Tuning a minibinder against a TNase-like domain-containing protein

Target sequence: MISALIICAALSVVDGDTLKCDGQNMRLLGEGVVNVRGVDTPEMGSYAKCDKERKMAQLAKFRLSEMIKGKTLRIEAKGKDRYGRPLVNVYLPNGREIGKELIREGFAREWRKGKKINWCN

Starting binder, 73 residues: MLSRAEREALRRRRYRAELKRRKRALRQFTREQLKDLSGEDYAPLRRFFLRFVRRRQREIDRDLREIEEEEAQ

Predicted starting complex, target first:
Amino acid sequence: MISALIICAALSVVDGDTLKCDGQNMRLLGEGVVNVRGVDTPEMGSYAKCDKERKMAQLAKFRLSEMIKGKTLRIEAKGKDRYGRPLVNVYLPNGREIGKELIREGFAREWRKGKKINWCN
Amino acid sequence: MLSRAEREALRRRRYRAELKRRKRALRQFTREQLKDLSGEDYAPLRRFFLRFVRRRQREIDRDLREIEEEEAQ
Repeated sequence: MISALIICAALSVVDGDTLKCDGQNMRLLGEGVVNVRGVDTPEMGSYAKCDKERKMAQLAKFRLSEMIKGKTLRIEAKGKDRYGRPLVNVYLPNGREIGKELIREGFAREWRKGKKINWCN
Repeated sequence: MLSRAEREALRRRRYRAELKRRKRALRQFTREQLKDLSGEDYAPLRRFFLRFVRRRQREIDRDLREIEEEEAQ
């Protein structure tokens, strides 16, 4: 399967696993498998189920923002989620994929279809 | 019109300023988050976050020293 490159004039961070490219939300795949395995971060604001989740979400969003700020990124679309958002691998100039880096650093966990992640424990 | 050496010096100066801005932003964010992470229930999350912050600060400081070493030759 050939990946499609995405070019963004305006790129911003929505939360720890979601970027916005020219008004289009995109979700990090973390070199996973479309709709089977990917990246999950805690929910922001009112979507968080507890205060610990909300606090961790703020940290994850900050880390994603700091990781990509001022960098030239290679964004490869691999498919779409069930809501139609592009699922993307995003590469830093050093070749590292940011979704996998967030998981390695502890700001994110691997998402798996059918498995629930409890951020409140 | 700037020479190659002058363009390199300008790029290094700009990069140094950016690194200092990132260091200040990290310190400010850390201070803000620690207010919310002061309770005993958040100690594991606080330790995780501070470990990350210390690592990032070391990385930025290393990059700043590298610039200083390049300029000192």

The site lies mostly on target helices, where hydrophobic M56, L59 and F62 sit among charged D51, K52, K55, R63, E66 and E105. Loops add K69, G106 and F107. The binder meets this surface with two helices and the loop between them. All structures here are models, and every verdict on binding comes from a computed assessment of the interface, not an experiment.

Each mutant is built on the baseline, the best design so far, and compared with it. Swaps always refer to the binder.

1. Q: What does Y42H do in the binder's loop? A: Predicted affinity rises, and this mutant becomes the baseline. Tyrosine hydrogen-bonds to target D51 and lies against K52 and K55. Histidine keeps the bond and the K55 contact but leaves K52, while binder F48 loses target M56. A smaller polar ring may fit better, though the contacts alone do not explain the gain.

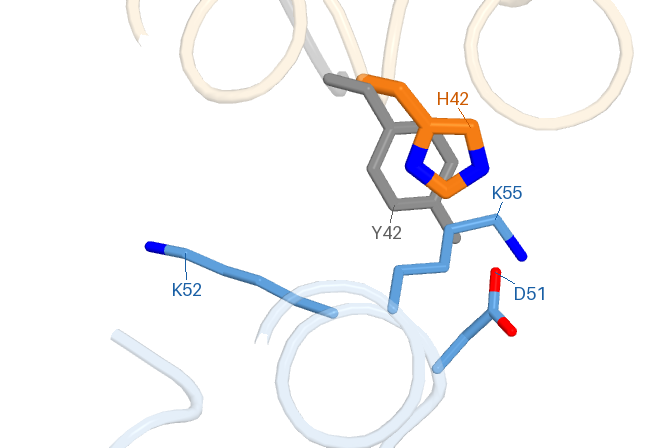
Y42H beside target D51, K52 and K55, with the old side chain gray, the new one orange and target residues blue. These views use one predicted model apiece and draw its polar contacts as dashes; the text goes by what most predictions agree on, which may be fewer bonds.

2. Q: How does L26V+L45F+F48H+F52D fare across both helices? A: It is predicted to be severely damaging, and no reliable complex emerges. In the baseline, L26 meets target F62, L45 meets K55, M56 and L59, F48 covers G106 and F107, and F52 meets R63 and F107. Resizing the leucines while making both rings polar probably disrupts this packing, but no single swap can be blamed.

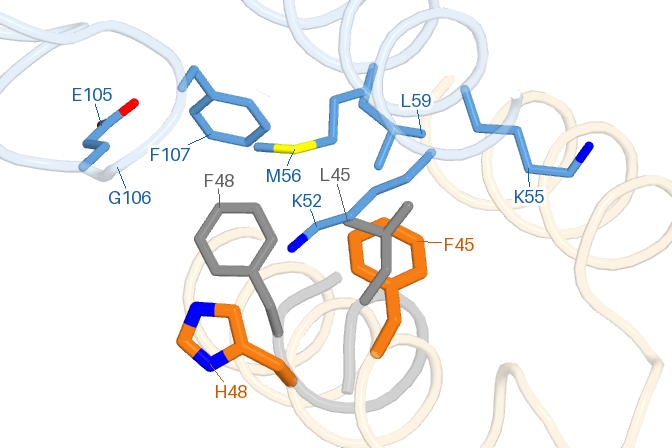
L45F and F48H, overlaid on the earlier pose, near target K55, M56, L59 and F107.

3. Q: What follows from F49I in helix 2? A: Predicted affinity falls steeply. Isoleucine still touches target L59, as phenylalanine does, but the binder shifts. Its R22 loses a hydrogen bond to the target's K69 backbone and approaches the like-charged R63, and its Q33 leaves L59. The ring's shape may help set how the helices sit.

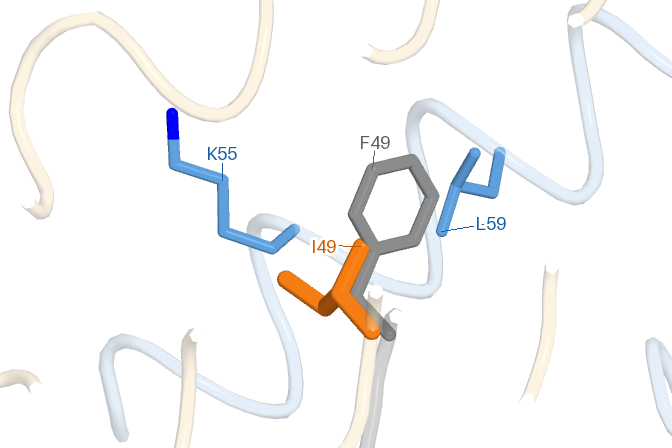
F49I near target K55 and L59, with the old binder overlaid on the new pose.

4. Q: And A25V+F52W, one swap in each helix? A: The pair is predicted to be advantageous and joins the baseline. Alanine only grazes target F62, whereas valine rests against it. Tryptophan keeps phenylalanine's contacts with target R63 and F107 and reaches E105, although binder R55 loses its salt bridge to E105. Both larger side chains plausibly bury more surface, and their shares cannot be separated.

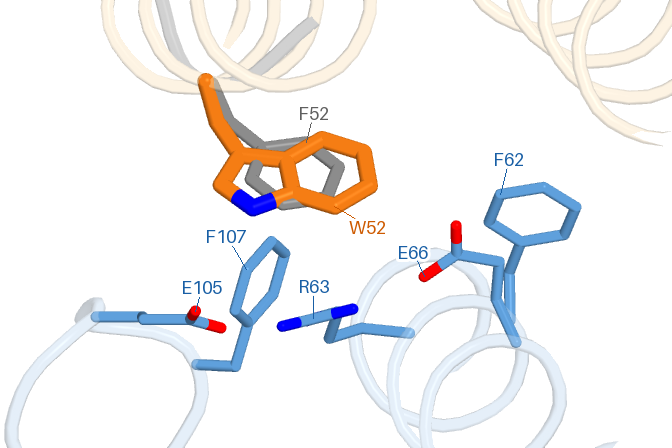
F52W among target F62, R63, E66, E105 and F107.

5. Q: What happens with L26R+F29Y+D36E+F49Y? A: Predicted affinity drops sharply, and the binder's placement becomes uncertain. L26, F29 and F49 ordinarily cover target L59 and F62 between them, while D36 just brushes K55. A charge and new hydroxyls are probably costly to bury on that oily patch.

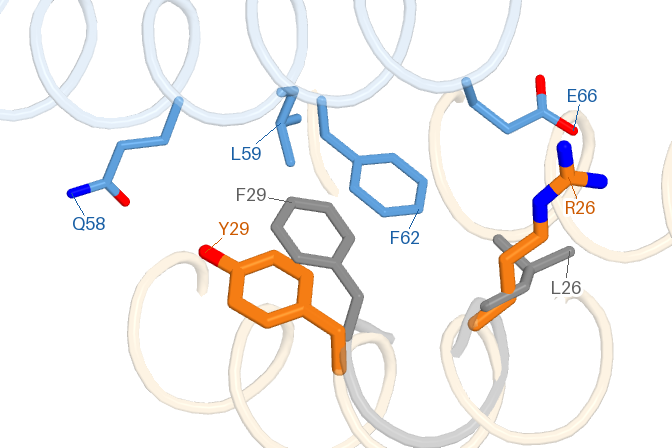
F29Y and L26R, overlaid on the earlier pose, near target Q58, L59, F62 and E66.

6. Q: What is the effect of Q33A in helix 1? A: The swap is predicted to be damaging. Glutamine lies against target L59, but the mutant docks differently, with alanine against F62. In this background, the longer side chain may help hold the binder in register.

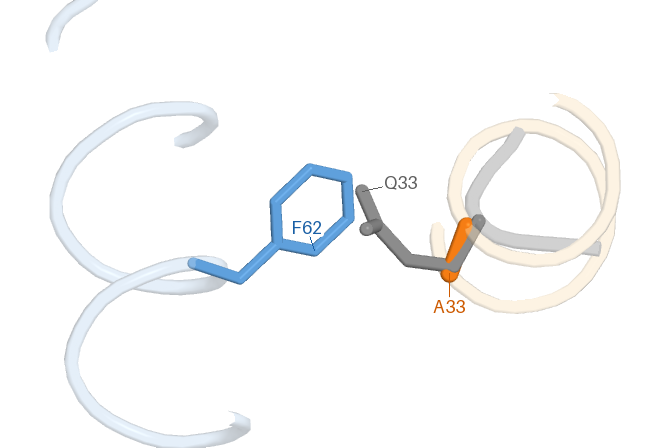
Q33A near target F62, with the old binder overlaid on the new pose.

7. Q: How about R27K, also in helix 1? A: It is predicted to be tolerated, and the baseline stands. Neither residue makes lasting contact with the target, and the positive charge is preserved.

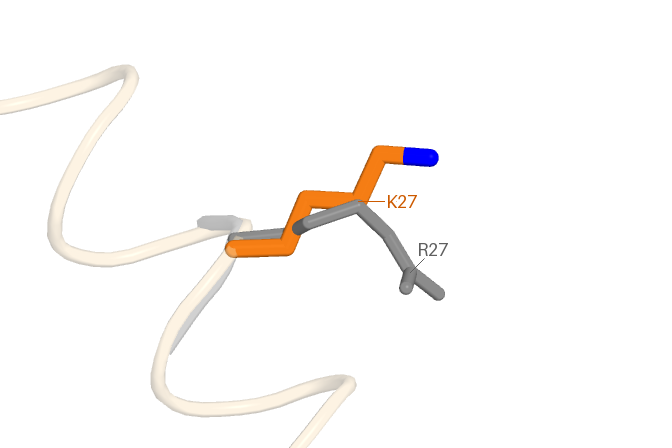
R27K, with no target residue near enough to draw.

8. Q: Where does L37M+R62E leave the design? A: Predicted affinity is about level, so neither swap is kept. In the loop, leucine contacts target K55 and methionine reaches L59 instead. Binder D36 gains a backbone hydrogen bond to K55 and F48 regains M56, but L45 loses L59, so the changes may cancel. Binder position 62 stays off the interface with either charge.

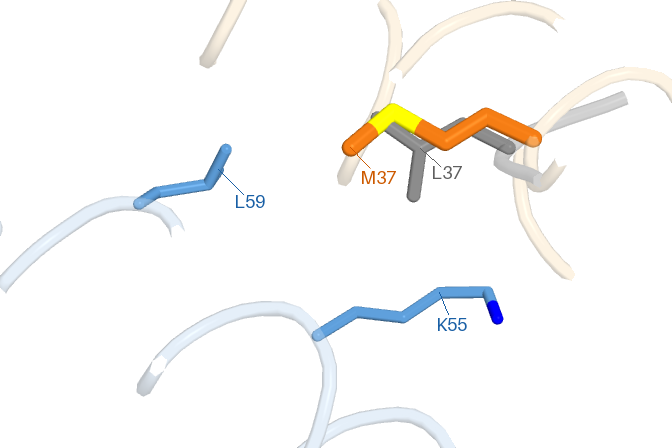
L37M beside target K55 and L59.

9. Q: What comes of L26M+F29M+L37F+L45E? A: Heavy damage is predicted, with no dependable docking. The original residues together cover target K55, M56, L59 and F62. Glutamate at 45 would put a charge beside hydrophobic M56 and L59, a plausible liability, but losing the ring at 29 or either other swap could also matter.

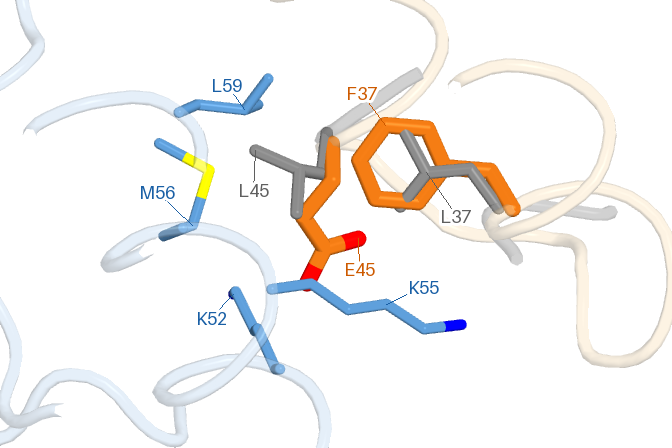
L45E and L37F near target K52, K55, M56 and L59.

10. Q: What does E18N+L26S+D36L+R56N bring? A: Predicted affinity falls a long way, and the model cannot place the binder with confidence. E18 and D36 only skim target K69 and K55, whereas L26 rests on F62 and R56 forms a salt bridge with E66. Small, polar serine and uncharged asparagine cannot reproduce the latter interactions, making them the likelier causes.

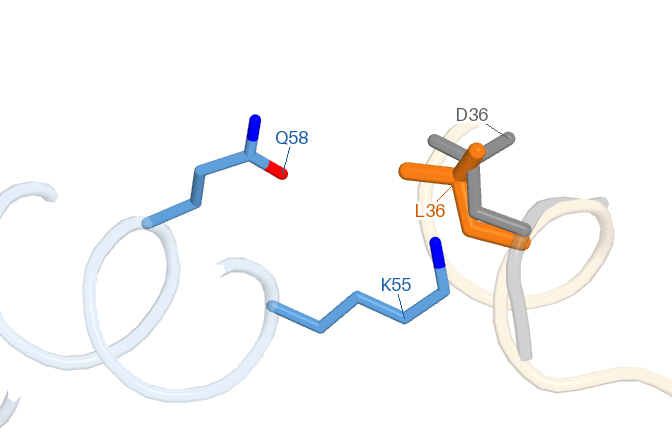
D36L, overlaid on the earlier pose, near target K55 and Q58.

11. Q: How does helix 1 respond to R22M+E32K? A: The mutant is predicted to be strongly damaging. Arginine hydrogen-bonds to the target backbone at E66 and K69, while methionine ends up against R104 in a shifted pose. Binder position 32, previously free, now makes a salt bridge with E66, and L26 leaves F62. The new charge pair may draw the helix out of place.

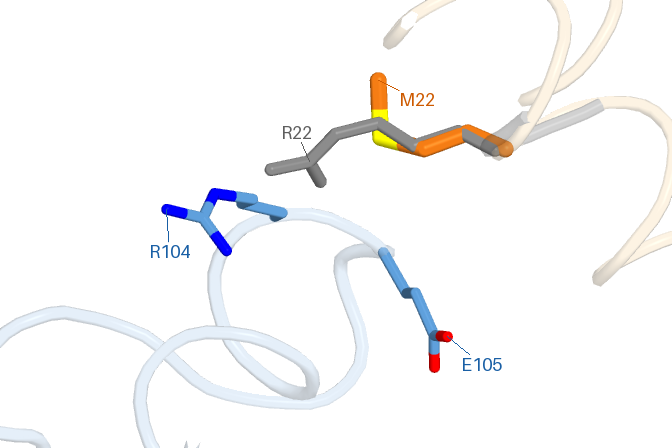
R22M near target R104 and E105, with the old binder overlaid on the new pose.

12. Q: What does F29I do in the same helix? A: Predicted affinity falls markedly. Phenylalanine spans target L59 and F62, but isoleucine reaches only F62. Binder L26 also loses F62, and R22 loses its backbone hydrogen bonds. The broad ring seems to seat the whole helix, so being hydrophobic is not enough here.

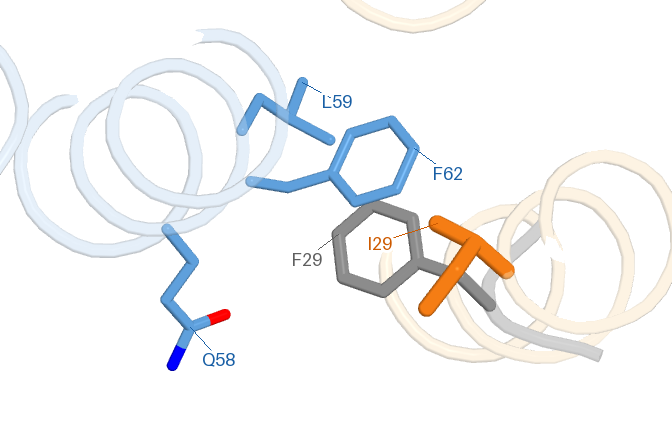
F29I beside target Q58, L59 and F62.

13. Q: What about R13A+R22M? A: This pair is predicted to be tolerated, leaving the baseline unchanged. Position 13 has no lasting target contact either way. Methionine at 22 gives up the hydrogen bonds and merely grazes target E66. Those bonds thus appear dispensable, which points to E32K, alone or together with R22M, as the trouble in mutant 11.

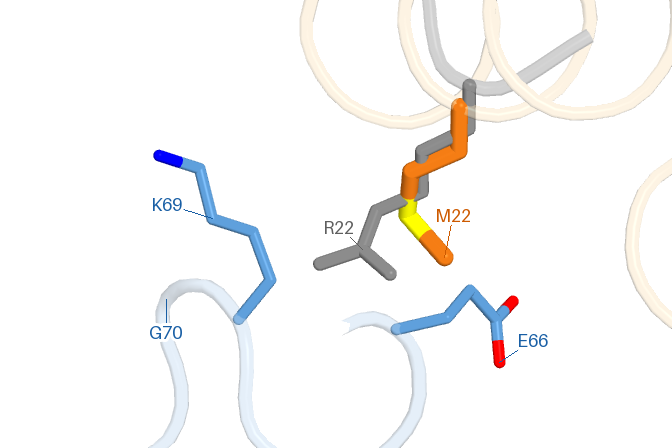
R22M near target E66, K69 and G70.

14. Q: What is the result of L26I+Q33A+L37M+P44E? A: Predicted affinity rises, and all four swaps enter the baseline. Isoleucine keeps leucine's contact with target F62 and adds E66, while methionine keeps K55 and adds L59. Alanine at 33 nearly lets go of L59, glutamate at 44 comes faintly within reach of K52, and binder F49 gains F107. Q33A alone is predicted to be damaging, so context matters: perhaps M37 covers L59 in glutamine's place. No swap can claim the gain by itself.

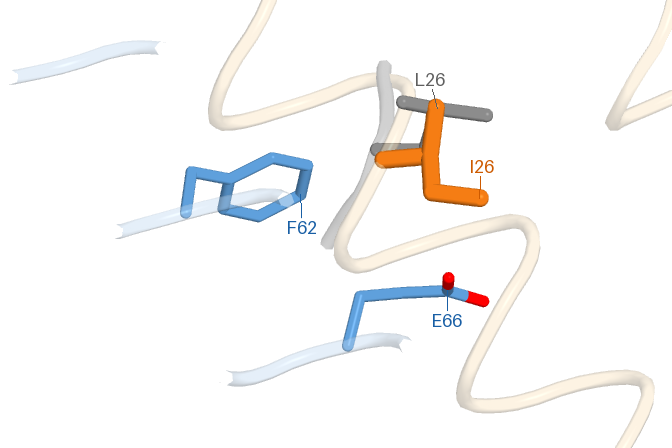
L26I beside target F62 and E66.

15. Q: How does I26M+F48V compare? A: A large fall in affinity is predicted, and no trustworthy pose remains. I26 normally meets target F62 and E66, and F48 lies across E105, G106 and F107. Valine is probably too short to cover that stretch, though flexible methionine may contribute to the loss.

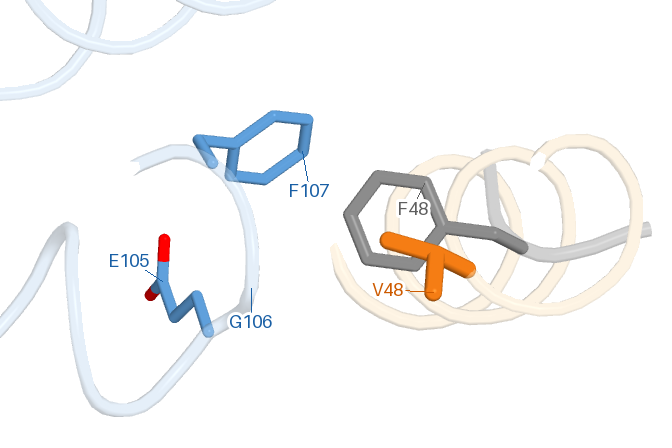
F48V near target E105, G106 and F107.

16. Q: And F48L on its own? A: It is predicted to be very damaging. Leucine holds none of phenylalanine's contacts with target E105, G106 and F107, and distant binder R22 loses its hydrogen bond and salt bridge to E66. Glycine has no side chain, so this surface may suit a large, flat, nonpolar ring.

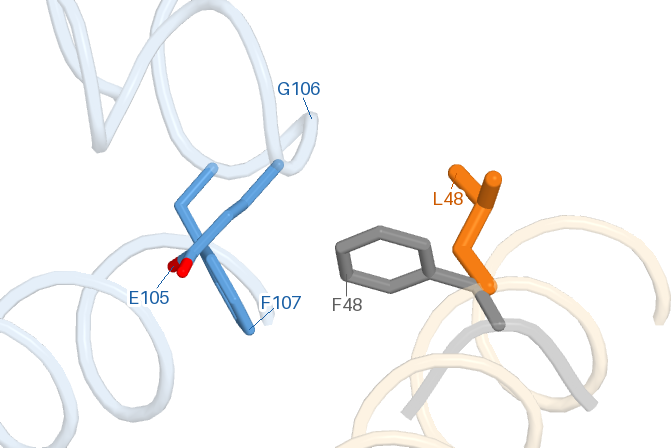
F48L near target E105, G106 and F107.

17. Q: What does W52D do in helix 2? A: Predicted affinity plunges, and the complex can no longer be modelled reliably. Tryptophan lies against target F62, R63 and F107. Aspartate might seem a partner for R63, but it removes a broad aromatic surface and brings negative charge near E66 and E105, which likely outweighs any attraction.

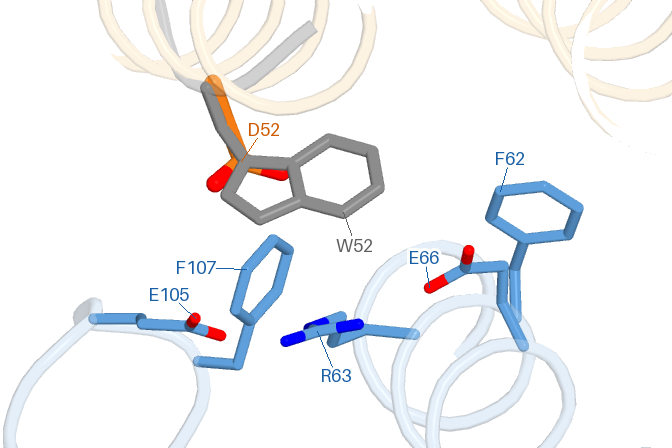
W52D, overlaid on the earlier pose, among target F62, R63, E66, E105 and F107.

18. Q: How does F29R+M37Q fare? A: Severe damage is predicted, with no convincing pose. F29 and M37 both cover target L59, with F29 extending to F62 and M37 to K55. Charged and polar replacements probably suit that patch poorly, and arginine may also be repelled by K55.

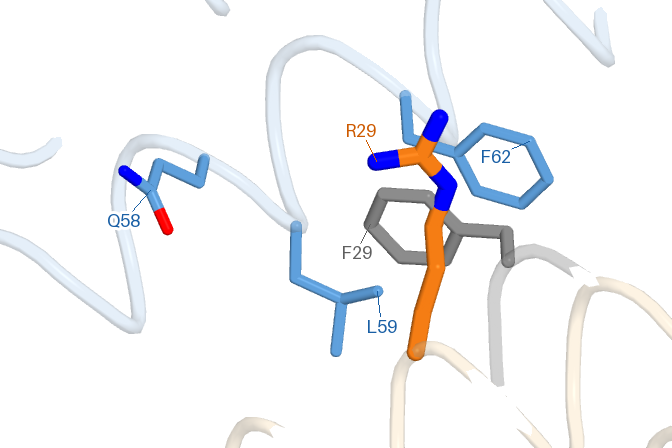
F29R near target Q58, L59 and F62.

The best design is mutant 14, which carries A25V+L26I+Q33A+L37M+Y42H+P44E+F52W. Its predicted affinity is far above the starting binder's, and its interface is modelled with confidence.

Final sequence: MLSRAEREALRRRRYRAELKRRKRVIRQFTREALKDMSGEDHAELRRFFLRWVRRRQREIDRDLREIEEEEAQ

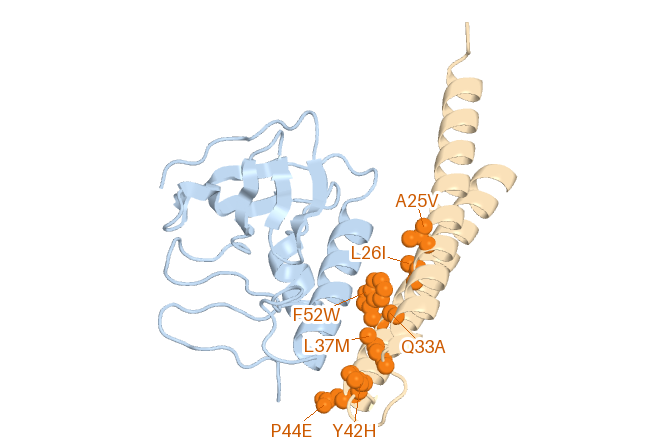
The final complex, with the target pale blue, the binder pale orange and side chains that differ from the start as orange spheres.

The predictions favor a binder that covers target L59, F62 and F107 with closely fitting nonpolar side chains. The clearest preferences are for aromatic rings: F29 across L59 and F62, F48 over G106 and F107, F49 on L59, and W52 against R63 and F107. Binder V25, I26, M37 and L45 fill in around them, though the evidence for these comes from combined swaps. At the rim, H42 hydrogen-bonds to target D51 and R56 pairs with E66, while the hydrogen bonds from R22 appear optional.

The predictions disfavor trading the rings at 29, 48 or 49 for aliphatic side chains, placing charge in the central patch, and shortening Q33 on its own. A new salt bridge is also no assurance of better predicted binding when it comes with a displaced helix.